# Designing a minibinder for a SAM-dependent methyltransferase

The target is a SAM-dependent methyltransferase from Pseudomonadota.

Target sequence: MKPGFSYSCLNTHAVAYGRFTQPFINELATFLSGKRVLEICAGNGYFAALLSEQGVSITPTSLFSGHDGHGERMYCPVEELDAEMAVDLHGDAHDVLLCSWPTTNNAMVRAATKWGADRDIVFIGEFTDYTKGHLGGCATDDFFANIDVISDFSSYEARLIERAIVVRWRDAAHTN

Starting binder: MSKEGREKKKQNLRPQRFPLLIAYDDVDMAIDEVDNAPDSELSEEEREEKRSKLEKLREEIKQIGVGLQ

The two are predicted to dock like this:
Amino acid sequence: MKPGFSYSCLNTHAVAYGRFTQPFINELATFLSGKRVLEICAGNGYFAALLSEQGVSITPTSLFSGHDGHGERMYCPVEELDAEMAVDLHGDAHDVLLCSWPTTNNAMVRAATKWGADRDIVFIGEFTDYTKGHLGGCATDDFFANIDVISDFSSYEARLIERAIVVRWRDAAHTN
Amino acid sequence: MSKEGREKKKQNLRPQRFPLLIAYDDVDMAIDEVDNAPDSELSEEEREEKRSKLEKLREEIKQIGVGLQ
């Protein structure tokens, strides 16, 4: 069994919130092939390590890396930056913004605003969709109201209401 | 509900869902162990029975988590 939250090592630890299976990692790595990936909210770097093993060029950043409870293992070097600062400092050198389980504050909106409307964002997490009665524990309503969903990663096996999707941020000057 | 009230509800919701995600993953791991147990430990009938019960439990965990608001 390949490493992953649900596969091998997590009963009670928050190594990663996402459910990372080999089929999903393969599909995502294919999508990311040849692209420079900036990851925000990377935590202990587990997701970045999986993608790096597949040859993805990824720069993981997080506000406090290696602190996800007991057994504070870092799976790769993670630069300590909040999400907005990560995009400020590194964004222009990257093609895709990647985030798994952003916090429920406005960090994702601030990062996406600076990232811009011209480049893909990959979001993995609980998607808030009031038409389905789903209230997610990721990001804010403003984030979900200001994105266009481009596609889903079909191999992602949701546990609850999570999605793994490619989105585009809308320009602040953009109108209907 | 106000925008601020909904954001606070999301903050409170997240720690309620995390234990359910862990429980889901624990059941997944148990299913994998049942699937990979040798026939000397589990007969085909025992394997299917255990798998079926675990799959039902996993679905119940999902329904509880989806229903949180």

Every structure and binding effect described here is a computed prediction, not a measurement.

## 1. F18R+E59D

F18R+E59D scores above the starting design. On the binder's first helix, F18 rests against the target's Y17. Arginine keeps that contact, touches target A14, and adds hydrogen bonds to H70 and the backbone of A14 and A16. Binder R14 also settles against target Y17 and W101.

Position 59, on the second helix, has no lasting target contact as either residue. Arginine's bonds are therefore the likelier explanation, though the changes are not tested separately. Both carry forward, and this mutant becomes the current lead.

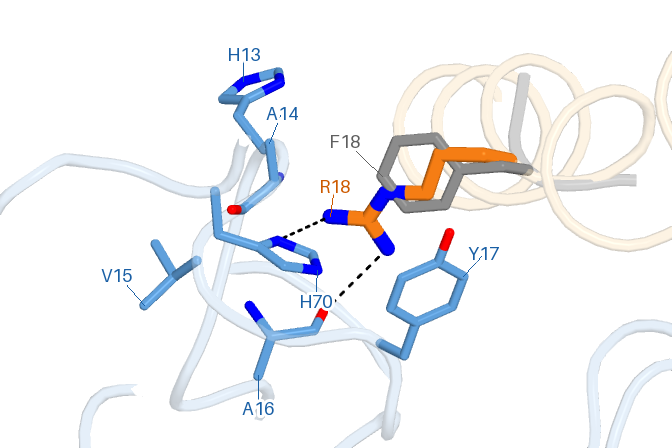
F18R near target A14, A16, Y17 and H70, with the old side chain in gray, the new one in orange and target residues in blue. These views use one predicted model apiece and draw its polar contacts as dashes; the discussion ignores those that don't recur across predictions.

## 2. R18D+E33Q

R18D+E33Q is predicted to be very harmful, leaving the binder without a reliable placement on the target. Aspartate is probably too short to reproduce R18's hydrogen bonds, while glutamine removes the charge behind binder E33's salt bridge to target K2. Either change in the first helix could be responsible, and neither is kept.

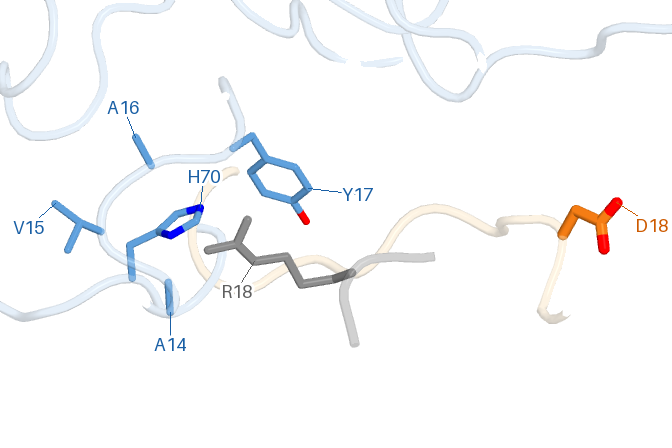
R18D laid onto the earlier pose, beside target A14, A16, Y17 and H70.

## 3. K10H+R17Q

K10H+R17Q scores far below the current lead, and no trustworthy complex emerges. Two well-connected residues of the first helix go at once. K10 forms a salt bridge with target D141 and hydrogen bonds to T128 and the G136 backbone. R17 pairs with target E126 and bonds to the L135 backbone. Both replacements are shorter and largely uncharged, but their effects cannot be separated.

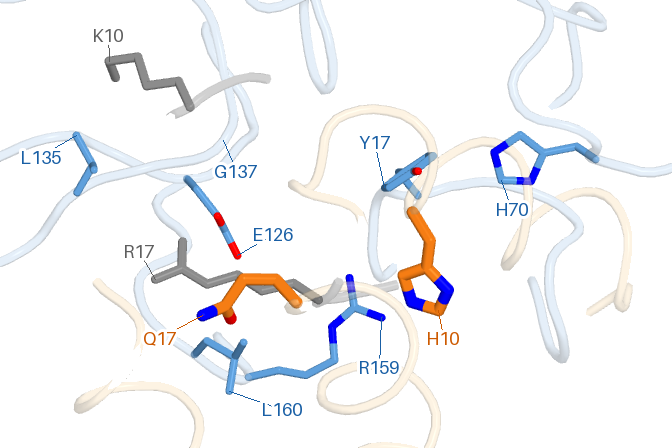
K10H+R17Q laid onto the earlier pose, with target E126, L135, G137 and L160.

## 4. G65S

G65S is predicted to be harmful. In the second helix, G65 only grazes target L160, and serine makes fuller contact while binder V66 picks up target H134. The first helix, however, loses K10's bond to the target's G136 backbone, R14's contact with Y17 and R17's contact with L160. Even a small added side chain may nudge the binder out of its fit, so glycine stays.

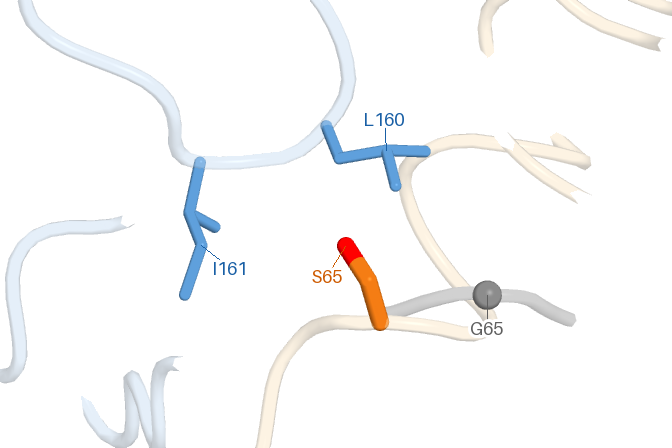
G65S next to target L160 and I161.

## 5. L21A

L21A scores below the current lead. Midway along the first helix, leucine nestles among target W101, R159 and L160, whereas alanine reaches only R159. Binder Q11 gains a contact with target T104, but that apparently cannot repay the loss of hydrophobic packing.

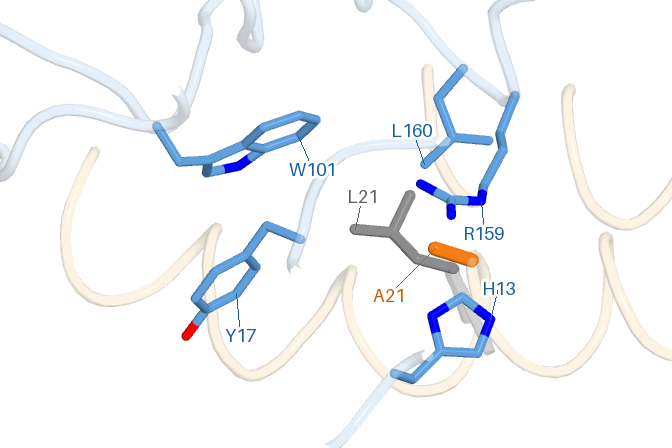
L21A among target W101, R159 and L160.

## 6. K10L+I22R

The prediction for K10L+I22R is strongly harmful, with no dependable binding arrangement. Leucine cannot make K10's polar bonds and brings a branched side chain close to the target's loops. Farther along the helix, arginine puts a long, charged group where I22 touches target A14. Crowding at either site is plausible, but the pair cannot tell us which matters.

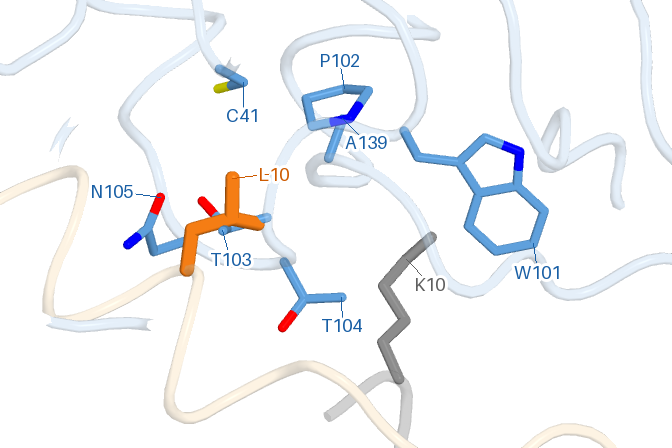
K10L laid onto the earlier pose, near target W101, P102, T103 and T104.

## 7. L13I

L13I scores far below the current lead, and the binder's position becomes uncertain. L13, in the first helix, lies against target L135. Isoleucine is just as large and similarly hydrophobic, but it branches nearer the backbone and is less comfortable in a helix. Shape may matter here, although one contact hardly explains so large a drop.

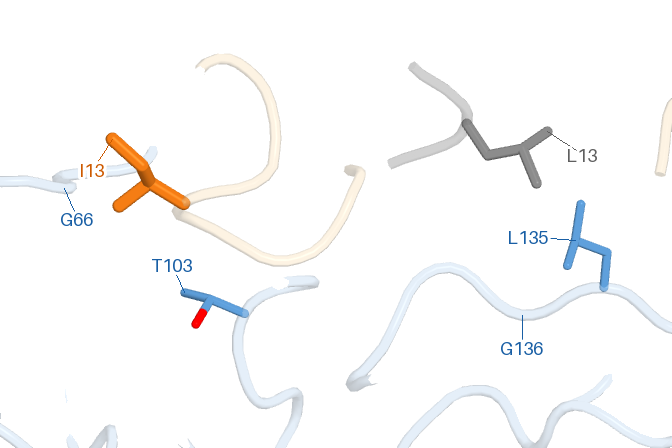
L13I laid onto the earlier pose, by target L135 and G136.

## 8. R17A+D28F

R17A+D28F is predicted to be severely harmful and yields no credible docked structure. Alanine cannot supply R17's salt bridge to target E126 or its bond to the L135 backbone. Phenylalanine, later in the same helix, cannot replace D28's salt bridge to target R19. Both mutants lacking R17 have now fared badly, which suggests it matters, but each carries a second change.

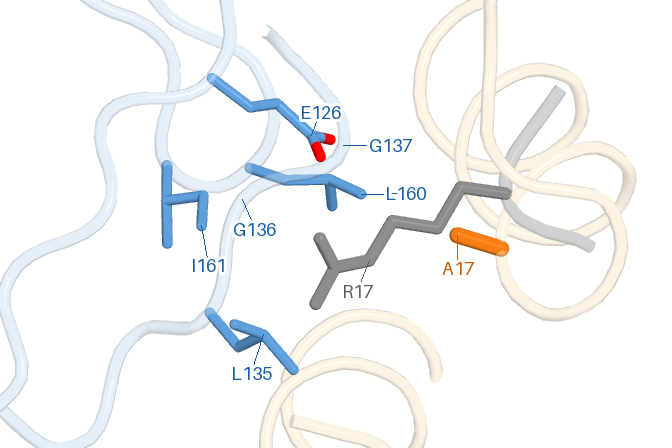
R17A laid onto the earlier pose, facing target E126, L135, L160 and I161.

## 9. Y24D

Y24D scores far below the current lead, with no clear placement of the binder. Y24, on the first helix, leans on target R159. An acid might seem a natural partner for arginine, but aspartate lacks the ring's reach and broad surface. It also adds charge beside binder D25 and D28, so it may trade useful packing for local repulsion.

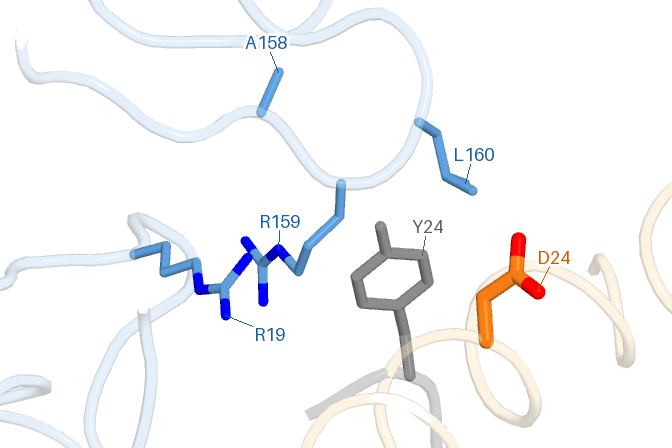
Y24D laid onto the earlier pose, near target R19 and R159.

## 10. K10A

K10A is predicted to be helpful. That is surprising, because lysine bonds to target D141, T128 and the G136 backbone and touches T104, L135 and T140. Alanine keeps only L135, and binder E7 loses target T140. In exchange, binder Q11 meets target T104 and hydrogen-bonds to its backbone, while binder R17 reaches I161.

Lysine's bonds may not repay the cost of confining a flexible, charged chain, and a methyl group may let the helix sit better. A preference for small size would also fit the histidine and leucine mutants, though both had second changes. K10A joins the current lead.

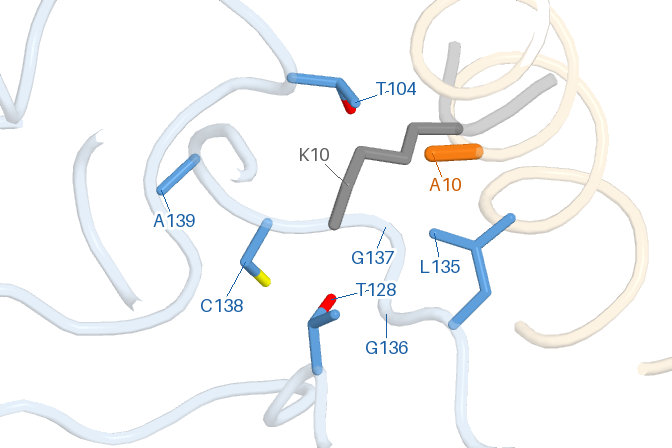
K10A among target T104, T128, L135 and G136.

## 11. L21E+Y24D

L21E+Y24D is predicted to be highly harmful, and the complex cannot be modelled with confidence. Two acids replace the side chains that lie against target R159 and, for L21, against L160. Charge attraction apparently does not substitute for that packing. Y24D was already very damaging alone, so this says little about glutamate at 21.

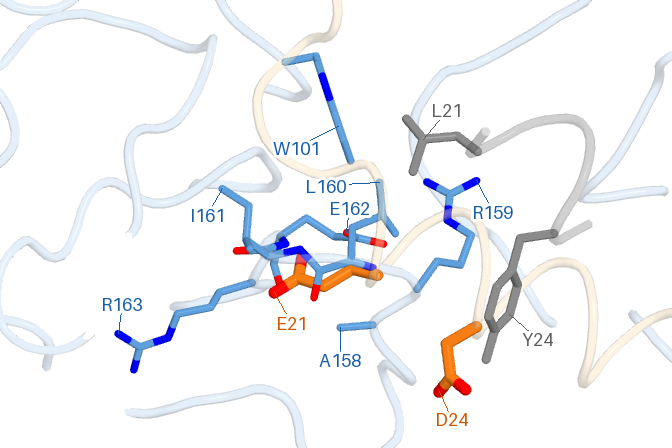
L21E+Y24D laid onto the earlier pose, around target W101, R159 and L160.

## 12. K3Y+I22E

K3Y+I22E scores far below the current lead. Near the start of the first helix, K3 loses its salt bridge to target D142, and tyrosine finds no stable partner. I22 has no persistent contact in the current lead, and glutamate merely brushes target Y17.

The binder also shifts: its K9, A10 and L13 all leave target L135, while R14 moves in against L135, T104 and T128. Losing the K3 anchor could explain the slide, but I22E may contribute.

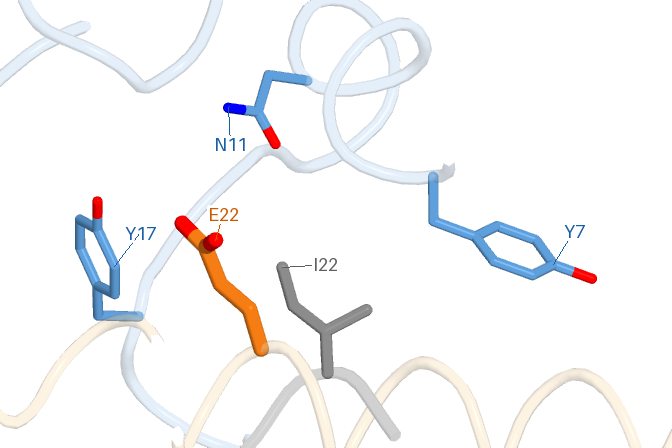
I22E near target Y7, N11 and Y17.

## 13. K62R

K62R is predicted to be very harmful, leaving the binding geometry unresolved. From the second helix, K62 lies along target L160 and hydrogen-bonds to the R159 backbone. Arginine preserves the charge, but its broad, flat tip may not fit where lysine's compact amine does.

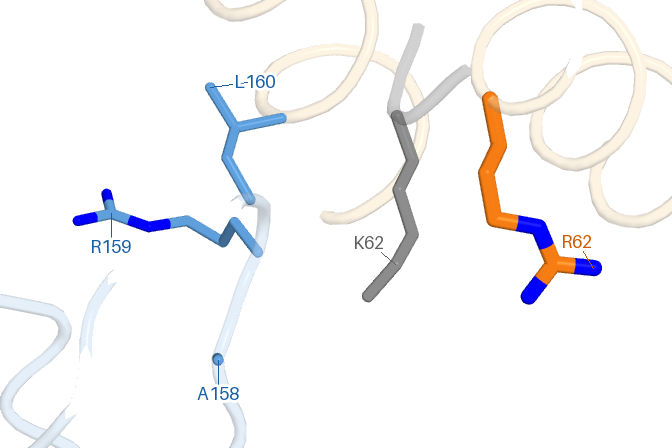
K62R laid onto the earlier pose, beside target A158, R159 and L160.

## 14. D32M

D32M is predicted to be harmless, scoring about level with the current lead. Late in the first helix, D32 only skims target M1 and K2, and methionine rests on Y7 instead. This looks like a tolerant edge of the interface. With no clear gain, the change is not carried forward.

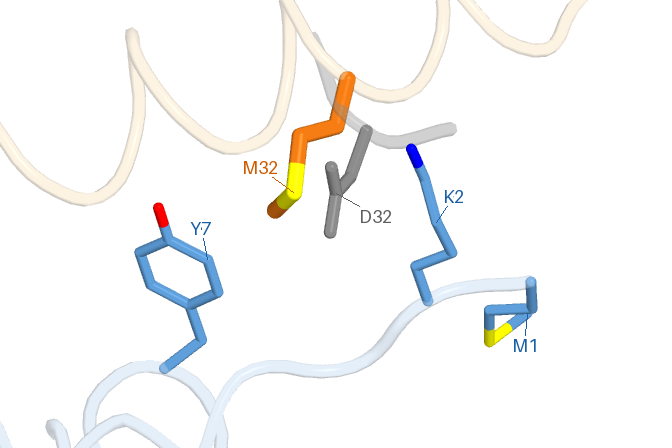
D32M with target M1, K2 and Y7.

## 15. Y24W

Y24W scores far below the current lead and gives no convincing complex. Tryptophan still offers an aromatic face to target R159, but it is wider than tyrosine and lacks the hydroxyl. Together with Y24D, this suggests that the site needs something close to tyrosine's particular shape.

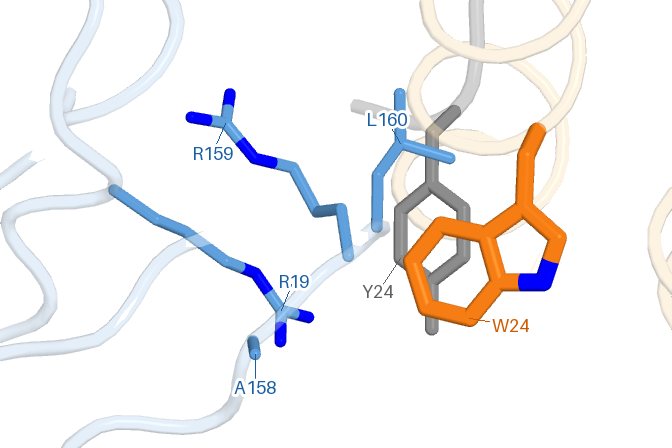
Y24W laid onto the earlier pose, near target R19, R159 and L160.

## 16. L21F

For L21F, the predicted effect is severely harmful, and the binder has no well-defined position. In the current lead, leucine fits against target R159 and L160, where a rigid phenyl ring may be too bulky. Since alanine also scored lower, the site seems to want a medium-sized hydrophobic side chain.

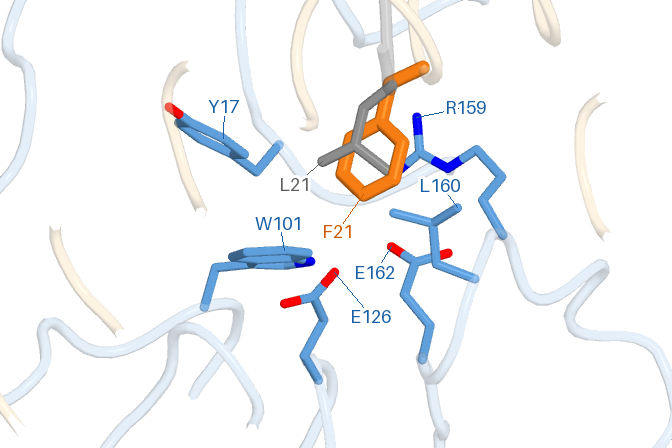
L21F among target Y17, W101, R159 and L160.

## 17. R18E

R18E scores above the current lead. By this stage, R18 no longer shows the hydrogen bonds seen in mutant 1 and simply rests on target Y17. Glutamate does the same, so the contacts do not explain the gain.

One possibility is that it favors the binder's own helix by pairing with R14, one turn away. Aspartate, which fared badly alongside E33Q, is shorter and a poorer helix former. R18E is kept in the current lead.

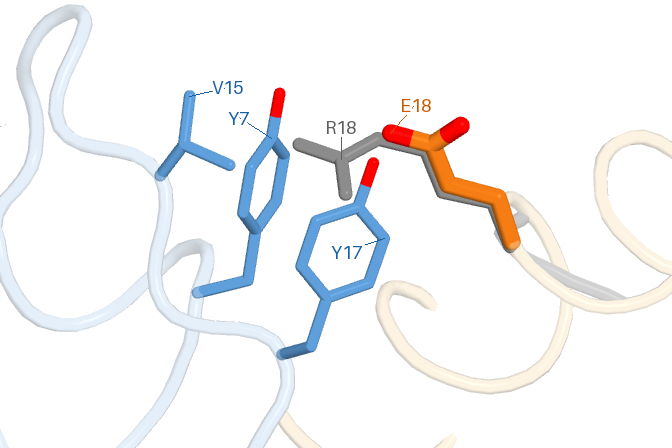
R18E beside target Y7, V15 and Y17.

## 18. R6N+E7Q

R6N+E7Q is predicted to be strongly harmful, with no reliable placement for the binder. Early in the first helix, R6 lies against target Y130 and forms a salt bridge with D141, whereas E7 has only glancing contact with T104 and N105. Short, neutral asparagine cannot make that bridge, so R6N is the likelier cause, though it is not tested alone.

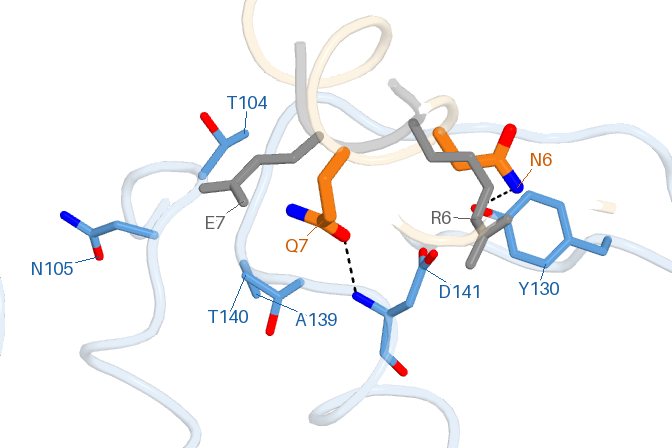
R6N+E7Q near target T104, N105, Y130 and D141.

## The resulting design

The best design is mutant 17, which differs from the start by K10A+F18E+E59D. It scores far above the starting binder, and its interface is predicted with confidence.

Final binder: MSKEGREKKAQNLRPQREPLLIAYDDVDMAIDEVDNAPDSELSEEEREEKRSKLEKLRDEIKQIGVGLQ

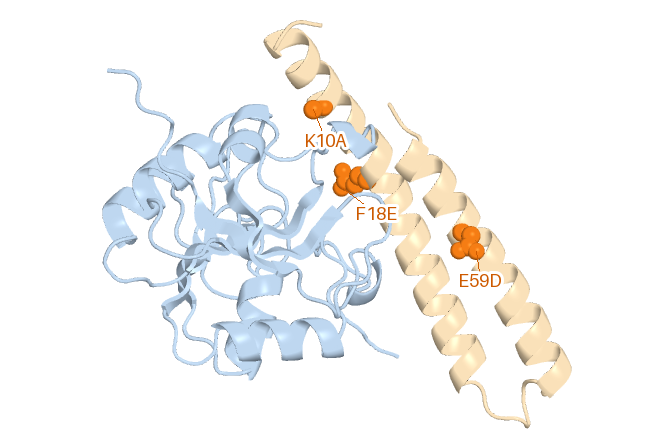
The final complex, with the target in pale blue, the binder in pale orange and side chains that differ from the start as orange spheres.

## What this target wants

The predictions favor a long first helix whose charges complement the target's. Binder K3, R6 and R17 pair with target D142, D141 and E126, while binder D25 and D28 pair with R159 and R19. Binder R14 bonds to the backbone of target W101, P102 and G137. None of these is changed alone, so their individual importance is inferred.

The firmest evidence concerns shape. Around target L135, the predictions favor leucine at binder position 13 and a small alanine at 10. Around target R159 and L160, they favor leucine at 21 and tyrosine at 24, supported from the second helix by lysine at 62 and glycine at 65, with V66 touching L160 and I161. Glutamate is preferred to arginine at 18, against target Y17, and position 32 tolerates either aspartate or methionine.

The predictions argue against extra bulk at binder positions 21, 24, 62 and 65, against shrinking 21 or 24, and against stripping away the charged anchors. Swaps that look conservative deserve particular care here, since L13I, Y24W and K62R are each predicted to be very harmful.